Researcher: A lone tyrosine sits among the leucines and glutamates of a mostly helical patch on this target, a lactoylglutathione lyase-like lyase from Pseudomonas.

The target sequence is MIGYVMIGSNDIKKSRRFYDPLMKFLGAAPKATASDERVAYVPAGGSPVLALTRPYNGEPASAGNGTMIALPVASRSLVEEAYALVLSLGAVDDGAPGVRSDGVNSFYSCYFRDTVGNKLCICHFG

The starting nanobody is QVQLQESGGGLVQAGGSLRLSCAASGSISSSDVMGWYRQAPGKQREFVAISNGDKTYYAGSVKGRFTISRDNAKNTVYLQMNSLEPEDTAVYYCNVVRDYRFYWGQGTQVTVSA

Predicted starting complex, target first:
Amino acid sequence: MIGYVMIGSNDIKKSRRFYDPLMKFLGAAPKATASDERVAYVPAGGSPVLALTRPYNGEPASAGNGTMIALPVASRSLVEEAYALVLSLGAVDDGAPGVRSDGVNSFYSCYFRDTVGNKLCICHFG
Amino acid sequence: QVQLQESGGGLVQAGGSLRLSCAASGSISSSDVMGWYRQAPGKQREFVAISNGDKTYYAGSVKGRFTISRDNAKNTVYLQMNSLEPEDTAVYYCNVVRDYRFYWGQGTQVTVSA
Repeated sequence: MIGYVMIGSNDIKKSRRFYDPLMKFLGAAPKATASDERVAYVPAGGSPVLALTRPYNGEPASAGNGTMIALPVASRSLVEEAYALVLSLGAVDDGAPGVRSDGVNSFYSCYFRDTVGNKLCICHFG
Repeated sequence: QVQLQESGGGLVQAGGSLRLSCAASGSISSSDVMGWYRQAPGKQREFVAISNGDKTYYAGSVKGRFTISRDNAKNTVYLQMNSLEPEDTAVYYCNVVRDYRFYWGQGTQVTVSA
């Protein structure tokens, strides 16, 4: 399906202060390139799922309006803990944890923007 | 390490109010994220309220009825619970997130009778 998602960053060290703790909470460890221009987050025994990079074209990175990255977790409690964690890391709230789908399977999610405006979601299908 | 102690739980009739307190053993800074969660019998623990700096966040089921506040000088976070309903019956837990670590209290029982 999706191999991984790439997020552009103008300051990789600063972006890592936000994403290293979040991705560790989600079970993925940072793996930086030798040049420190790119960081990938890799689950144990897996392939990269999210990466940070300076834009290839040399232009400043920006948040993509209408783009949102959803990161799944195994329980509703983990959605709530991730929400508290990202707020502690300087995230901007964009929707507190709650049910968003009313079908047979609940979609439980929170929404936030990272410190530079990229929109993310932590979600649980159940 | 932060140690948390909740207090103020008890039995209250529907429509009543309670104020929960959570005292922290160490200094609380404005960058600490503090919160209240609850767990009713047979249910998963759920988010109630979070305080982060000057901003507060609430679960939909308690918005407008509950108010989280903090007094950093006293290292204490509060939950004012108004218009209580029987479905608010649960053990209420205090939480602090600091340096990507989670610290939890032992909980205080709130029981709302019809």

Numbering is sequential along each chain, with no antibody scheme. How do the two meet?

Modeller: Every structure and outcome here is predicted, and none is measured. That tyrosine, Y83, and the target's L87 lie against I50 and Y57 of the nanobody's CDR2, whose N52 hydrogen-bonds to the L87 backbone. CDR1 and CDR3 cover neighbouring helical surface, while framework residues R45 and F47 reach the target's S77 and E80, respectively.

Researcher: With that design as the baseline, what does the mutation I50F do?

Modeller: Predicted binding is far weaker. I50 rests on the target's Y83, A84 and L87, and with phenylalanine no reliable pose emerges. The ring is suitably hydrophobic, but probably too bulky.

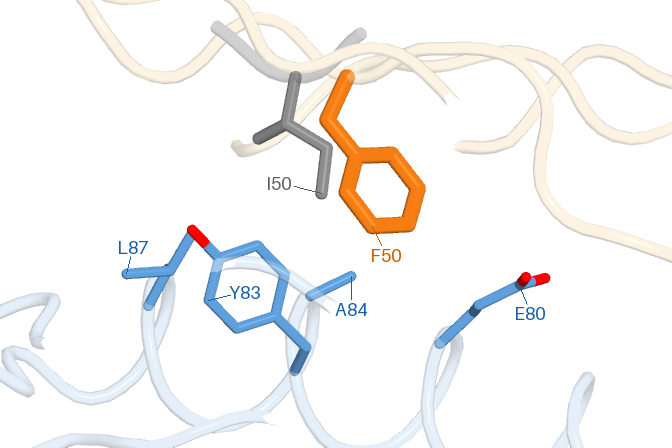
I50F beside target E80, Y83, A84 and L87, with the old side chain gray, the new one orange and target residues blue. In every panel, a dashed line is a polar contact in that particular model; only those that persist from model to model count as bonds in the text.

Researcher: And I50R?

Modeller: It scores far below the baseline, again without a dependable pose. Arginine would bring a long, charged chain into a largely nonpolar contact, which suggests this spot suits something compact. I50 stays.

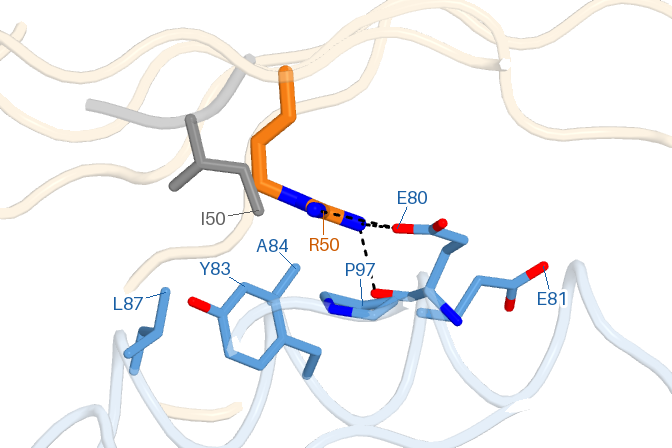
I50R with target E80, E81, Y83, A84, L87 and P97.

Researcher: What about Y100G, in CDR3?

Modeller: Predicted binding is about unchanged. The ring's contact with the target's P21 gives way to a backbone hydrogen bond with S88. Elsewhere, the binder's Y57 gains a hydrogen bond to target D93, while N52 loses its own to L87. Gains and losses may cancel, and the baseline stands.

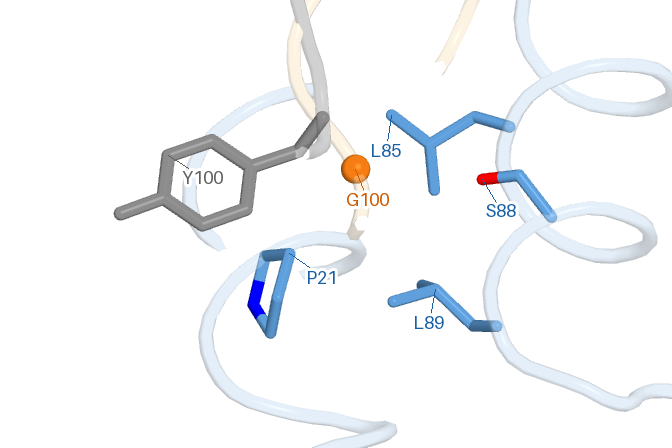
Y100G with target P21, L85, S88 and L89.

Researcher: How does S31I fare in CDR1?

Modeller: It scores below the baseline, and its placement is uncertain. S31 has no consistent contact with the target, so no lost interaction explains this.

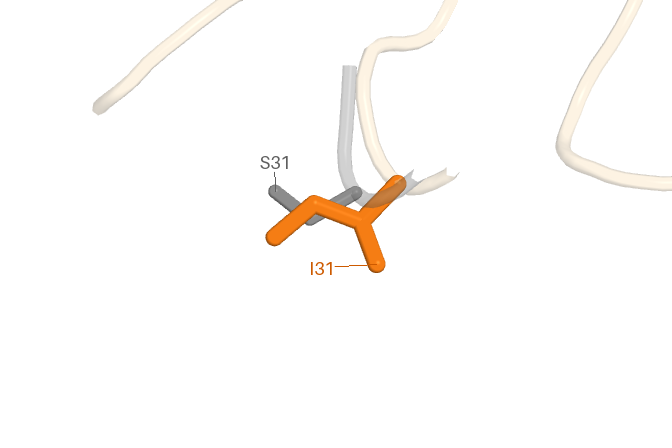
S31I, with no target residue near enough to draw.

Researcher: What happens with N52W?

Modeller: Predicted binding is much weaker. Asparagine lies against the target's L87 and hydrogen-bonds to its backbone, whereas the tryptophan variant has no convincing pose. The double ring may be too large here.

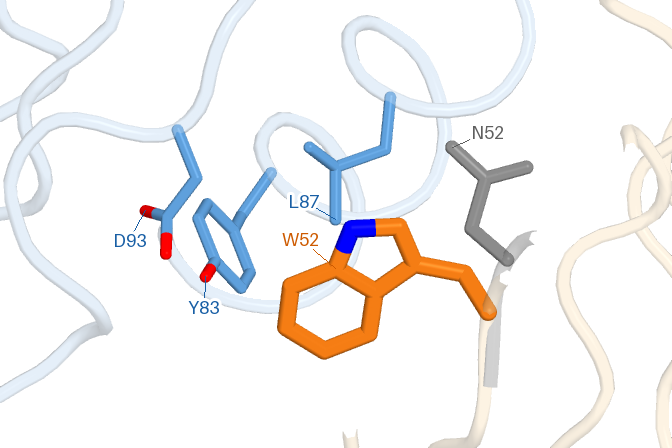
N52W with target Y83, L87 and D93.

Researcher: And F102Y, in CDR3?

Modeller: That variant falls far below the baseline. F102 nestles against the target's F25 and E81, and adding just a hydroxyl leaves no trustworthy pose. There may be neither room nor a partner for a polar tip.

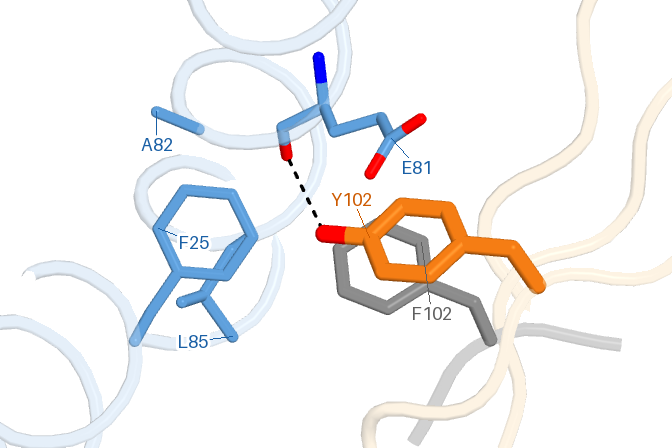
F102Y with target F25, E81, A82 and L85.

Researcher: What does V97Y do in the same loop?

Modeller: It makes predicted binding far weaker. V97 only grazes the target's A84, L85 and S88, yet tyrosine yields no reliable complex. A light contact evidently need not mean spare room.

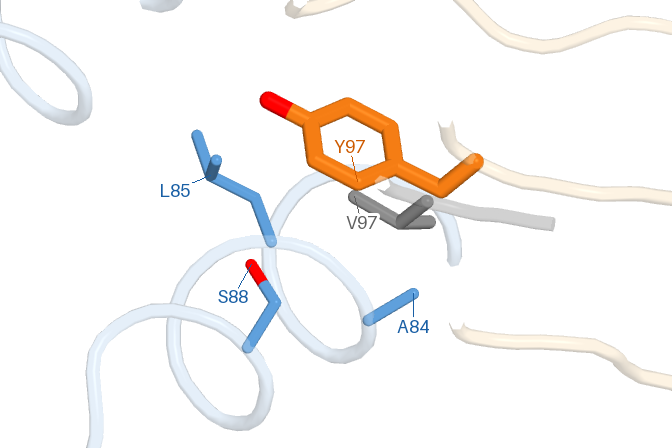
V97Y with target A84, L85 and S88.

Researcher: How about Y100V+F102Y?

Modeller: The pair scores far below the baseline. The original rings meet the target's P21, F25 and E81, and the variant cannot be placed with confidence. F102Y does comparable harm alone, so this says little about valine.

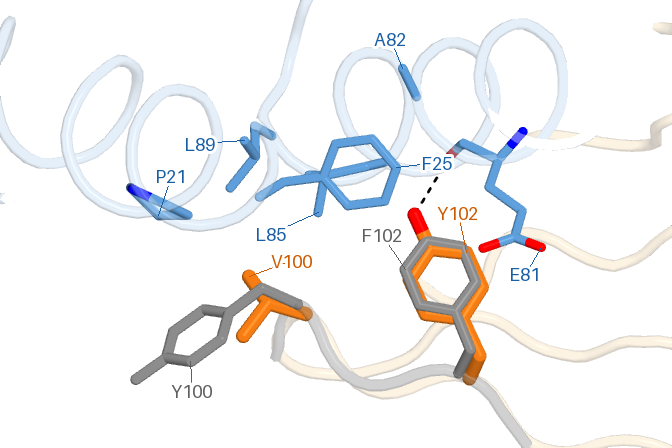
Y100V+F102Y with target P21, F25, E81, A82, L85 and L89.

Researcher: What comes of Y57H, in CDR2?

Modeller: Predicted binding is weaker. Y57 spans the target's Y83, L87 and D93, while histidine gives no dependable pose. In this background, the smaller, more polar ring may not replace that packing.

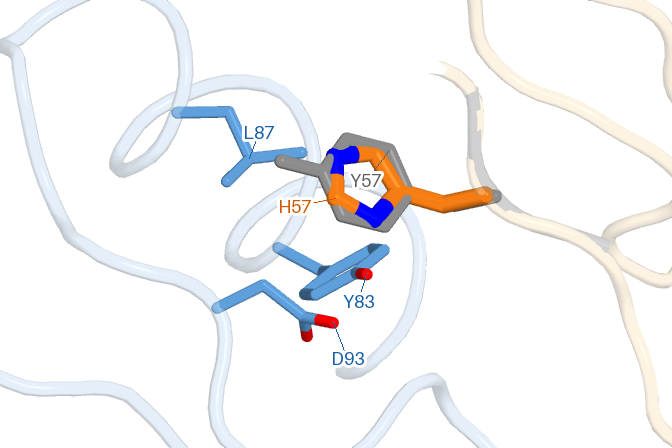
Y57H with target Y83, L87 and D93.

Researcher: And N52H?

Modeller: It scores above the baseline and takes its place. Histidine only brushes the target's L87 and S88, without asparagine's hydrogen bond to the L87 backbone, so these contacts don't explain the gain.

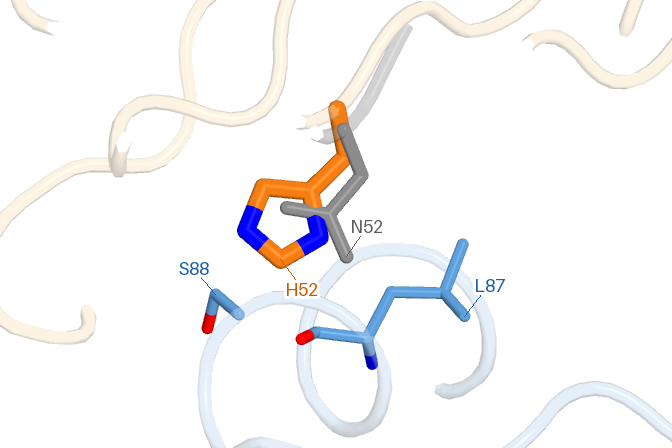
N52H with target L87 and S88.

Researcher: With H52 in place, what does Y100A do?

Modeller: Predicted binding is stronger, and the mutation is carried forward. In this baseline Y100 lies against the target's P21, L85 and L89. Alanine keeps only P21, but the binder's V97 settles onto target S88. A small side chain may let CDR3 seat better while retaining a nonpolar contact that glycine cannot offer, though the glycine variant has a different background.

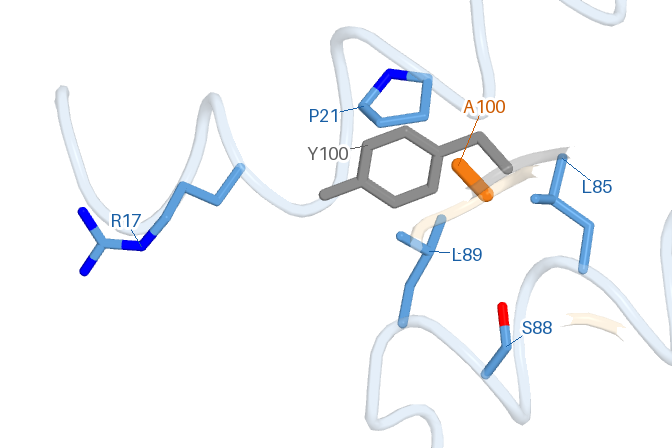
Y100A with target R17, P21, L85, S88 and L89.

Researcher: The baseline is now N52H+Y100A. What about F102L?

Modeller: The variant scores below it. Phenylalanine covers the target's F25, E81 and L85, whereas leucine holds only E81. New packing from the binder's V97 and W104 apparently cannot make up for the broad, nonpolar ring.

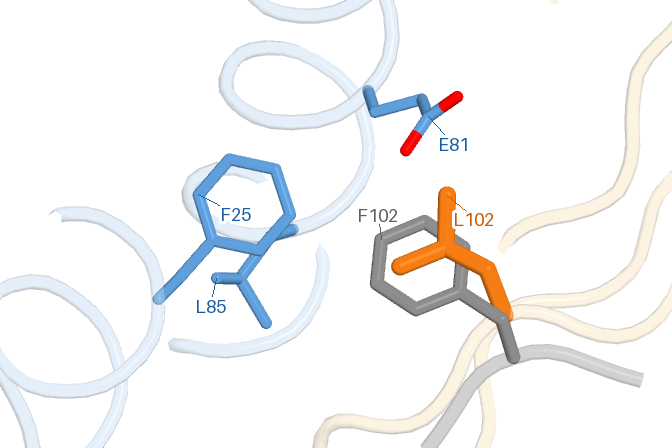
F102L with target F25, E81 and L85.

Researcher: Does D54G, in CDR2, change anything?

Modeller: Predicted binding stays about level. Neither residue makes a lasting contact with the target, so the charge seems to matter little. The baseline keeps D54.

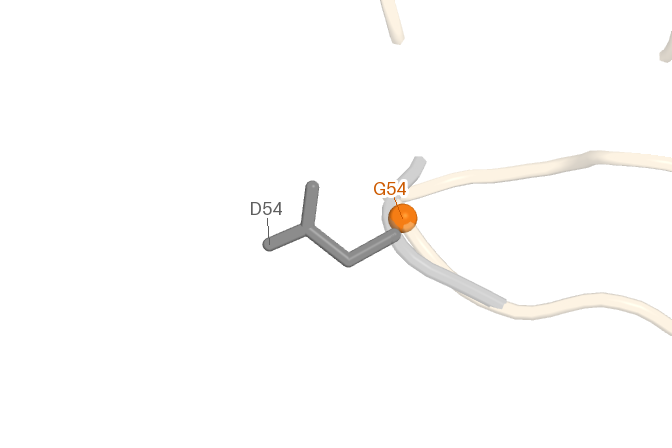
D54G, with no target residue within drawing range.

Researcher: How does V97I+F102L come out?

Modeller: Far below the baseline. V97 rests on the target's S88, and F102 on F25, E81 and L85, but the variant has no credible pose. The drop exceeds that of F102L alone, hinting that isoleucine adds to the harm.

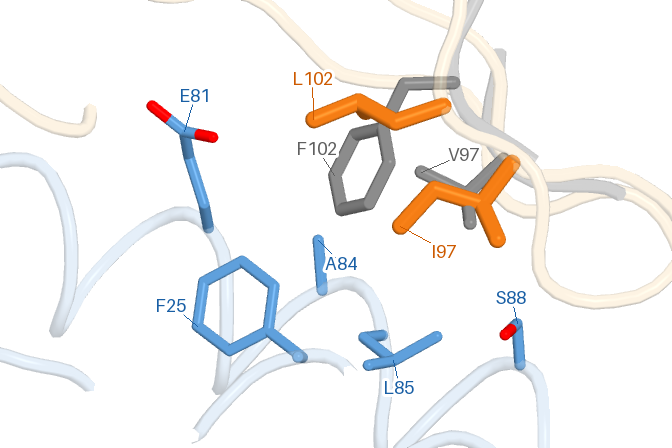
V97I+F102L with target F25, E81, A84, L85 and S88.

Researcher: And G53A, in CDR2?

Modeller: It scores about even with the baseline and is not kept. Like glycine, alanine makes no regular contact with the target, so the added methyl appears to have nothing to grip.

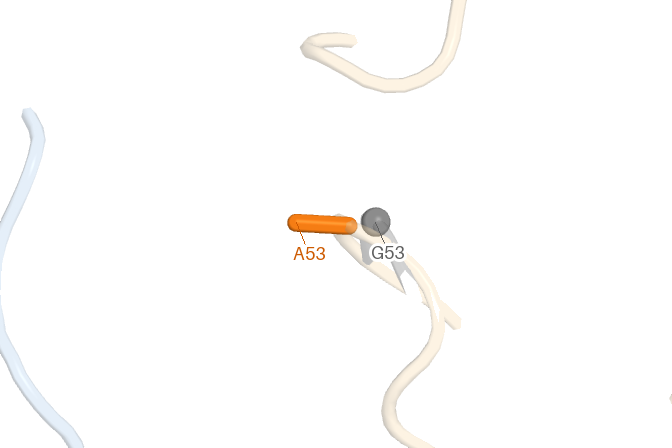
G53A, with no target residue close enough to show.

Researcher: What does Y57H+R101K do?

Modeller: Predicted binding is stronger, making this the new baseline. Where Y57 lies on the target's Y83, L87 and D93, H57 hydrogen-bonds to E80 and packs against E80, Y83, A96 and P97. Histidine can donate a hydrogen bond to a carboxylate while stacking on nearby residues. The binder's K55 also gains a salt bridge to target D93, although R45 and F47 lose their backbone hydrogen bonds to S77 and E80.

Position 101 in CDR3 has no stable target contact with either side chain. Still, neither mutation can take sole credit. Y57H alone scores below the starting design, so its value presumably depends on K101, H52, A100 or some combination.

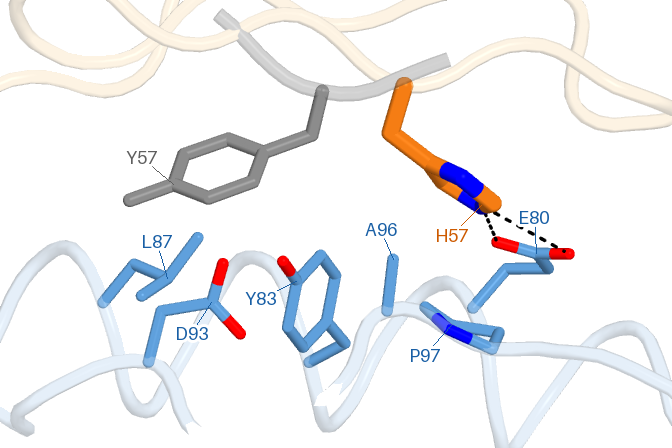
Y57H with target E80, Y83, L87, D93, A96 and P97.

Researcher: From there, what about H52S?

Modeller: It scores below the baseline. In this background H52 both leans on the target's L87 and hydrogen-bonds to its backbone, while serine hardly reaches it. The binder's F102 regains target F25, apparently too little to compensate. With serine seemingly too short and tryptophan too large, a medium polar side chain looks best suited.

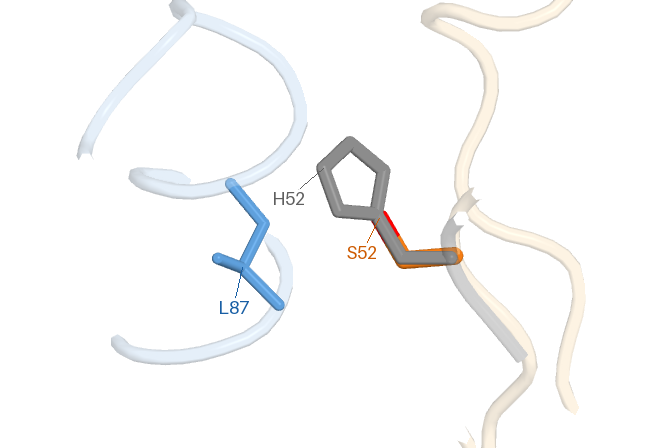
H52S with target L87.

Researcher: How does S31Q fare?

Modeller: Predicted binding is much the same, so S31 stays. Serine now skims the target's L87 and S88, and glutamine adds only a faint touch on G90. Given the isoleucine result, this rim position may prefer polar residues.

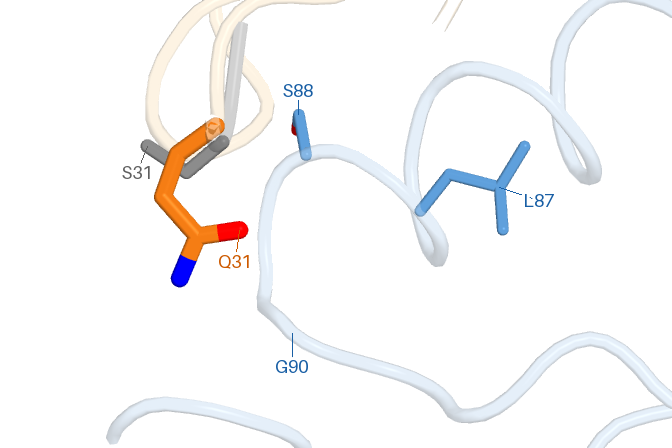
S31Q with target L87, S88 and G90.

Researcher: And V97I by itself?

Modeller: It scores far below the baseline. Isoleucine keeps valine's contacts with the target's A84 and S88 and adds L85. However, the binder's A100 loses its packing on target L85 and L89 and its backbone hydrogen bond to S88. The extra carbon probably props that part of CDR3 away from the helix, consistent with the other enlargements at 97.

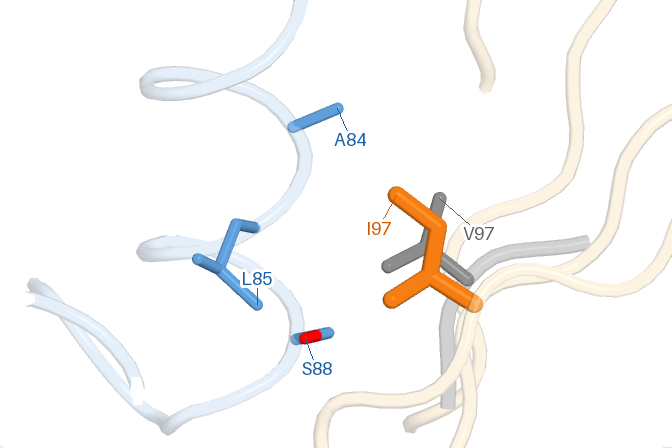
V97I with target A84, L85 and S88.

Researcher: Which design is best overall?

Modeller: The one carrying N52H+Y57H+Y100A+R101K. Its predicted binding is far stronger than the starting design's, and its interface is modelled with confidence.

Its sequence is QVQLQESGGGLVQAGGSLRLSCAASGSISSSDVMGWYRQAPGKQREFVAISHGDKTHYAGSVKGRFTISRDNAKNTVYLQMNSLEPEDTAVYYCNVVRDAKFYWGQGTQVTVSA

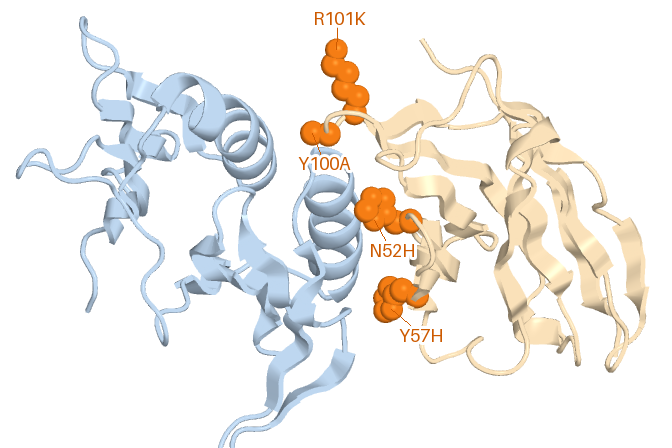
The whole final complex, with the target pale blue, the binder pale orange and side chains that differ from the start as orange spheres.

Researcher: So what does this target want from a binder?

Modeller: The predictions favor a close fit along the target's helix from E80 to L89. Compact hydrophobic residues carry the centre: the binder's V33 on target A84, L87 and S88, I50 on Y83, and V97 on A84 and S88. In CDR3, they favor a small A100 against target P21, L85 and L89, with its backbone bonded to S88, and phenylalanine at 102 over E81 and L85.

Around that core, they favor polar partners: the binder's H52 for the target's L87 backbone, K55 for D93, and H57 beside F47 for E80, with H57 favored only alongside the other retained mutations. They disfavor phenylalanine or arginine at binder position 50, tryptophan or serine at 52, anything larger than valine at 97, tyrosine or leucine at 102, and isoleucine at 31.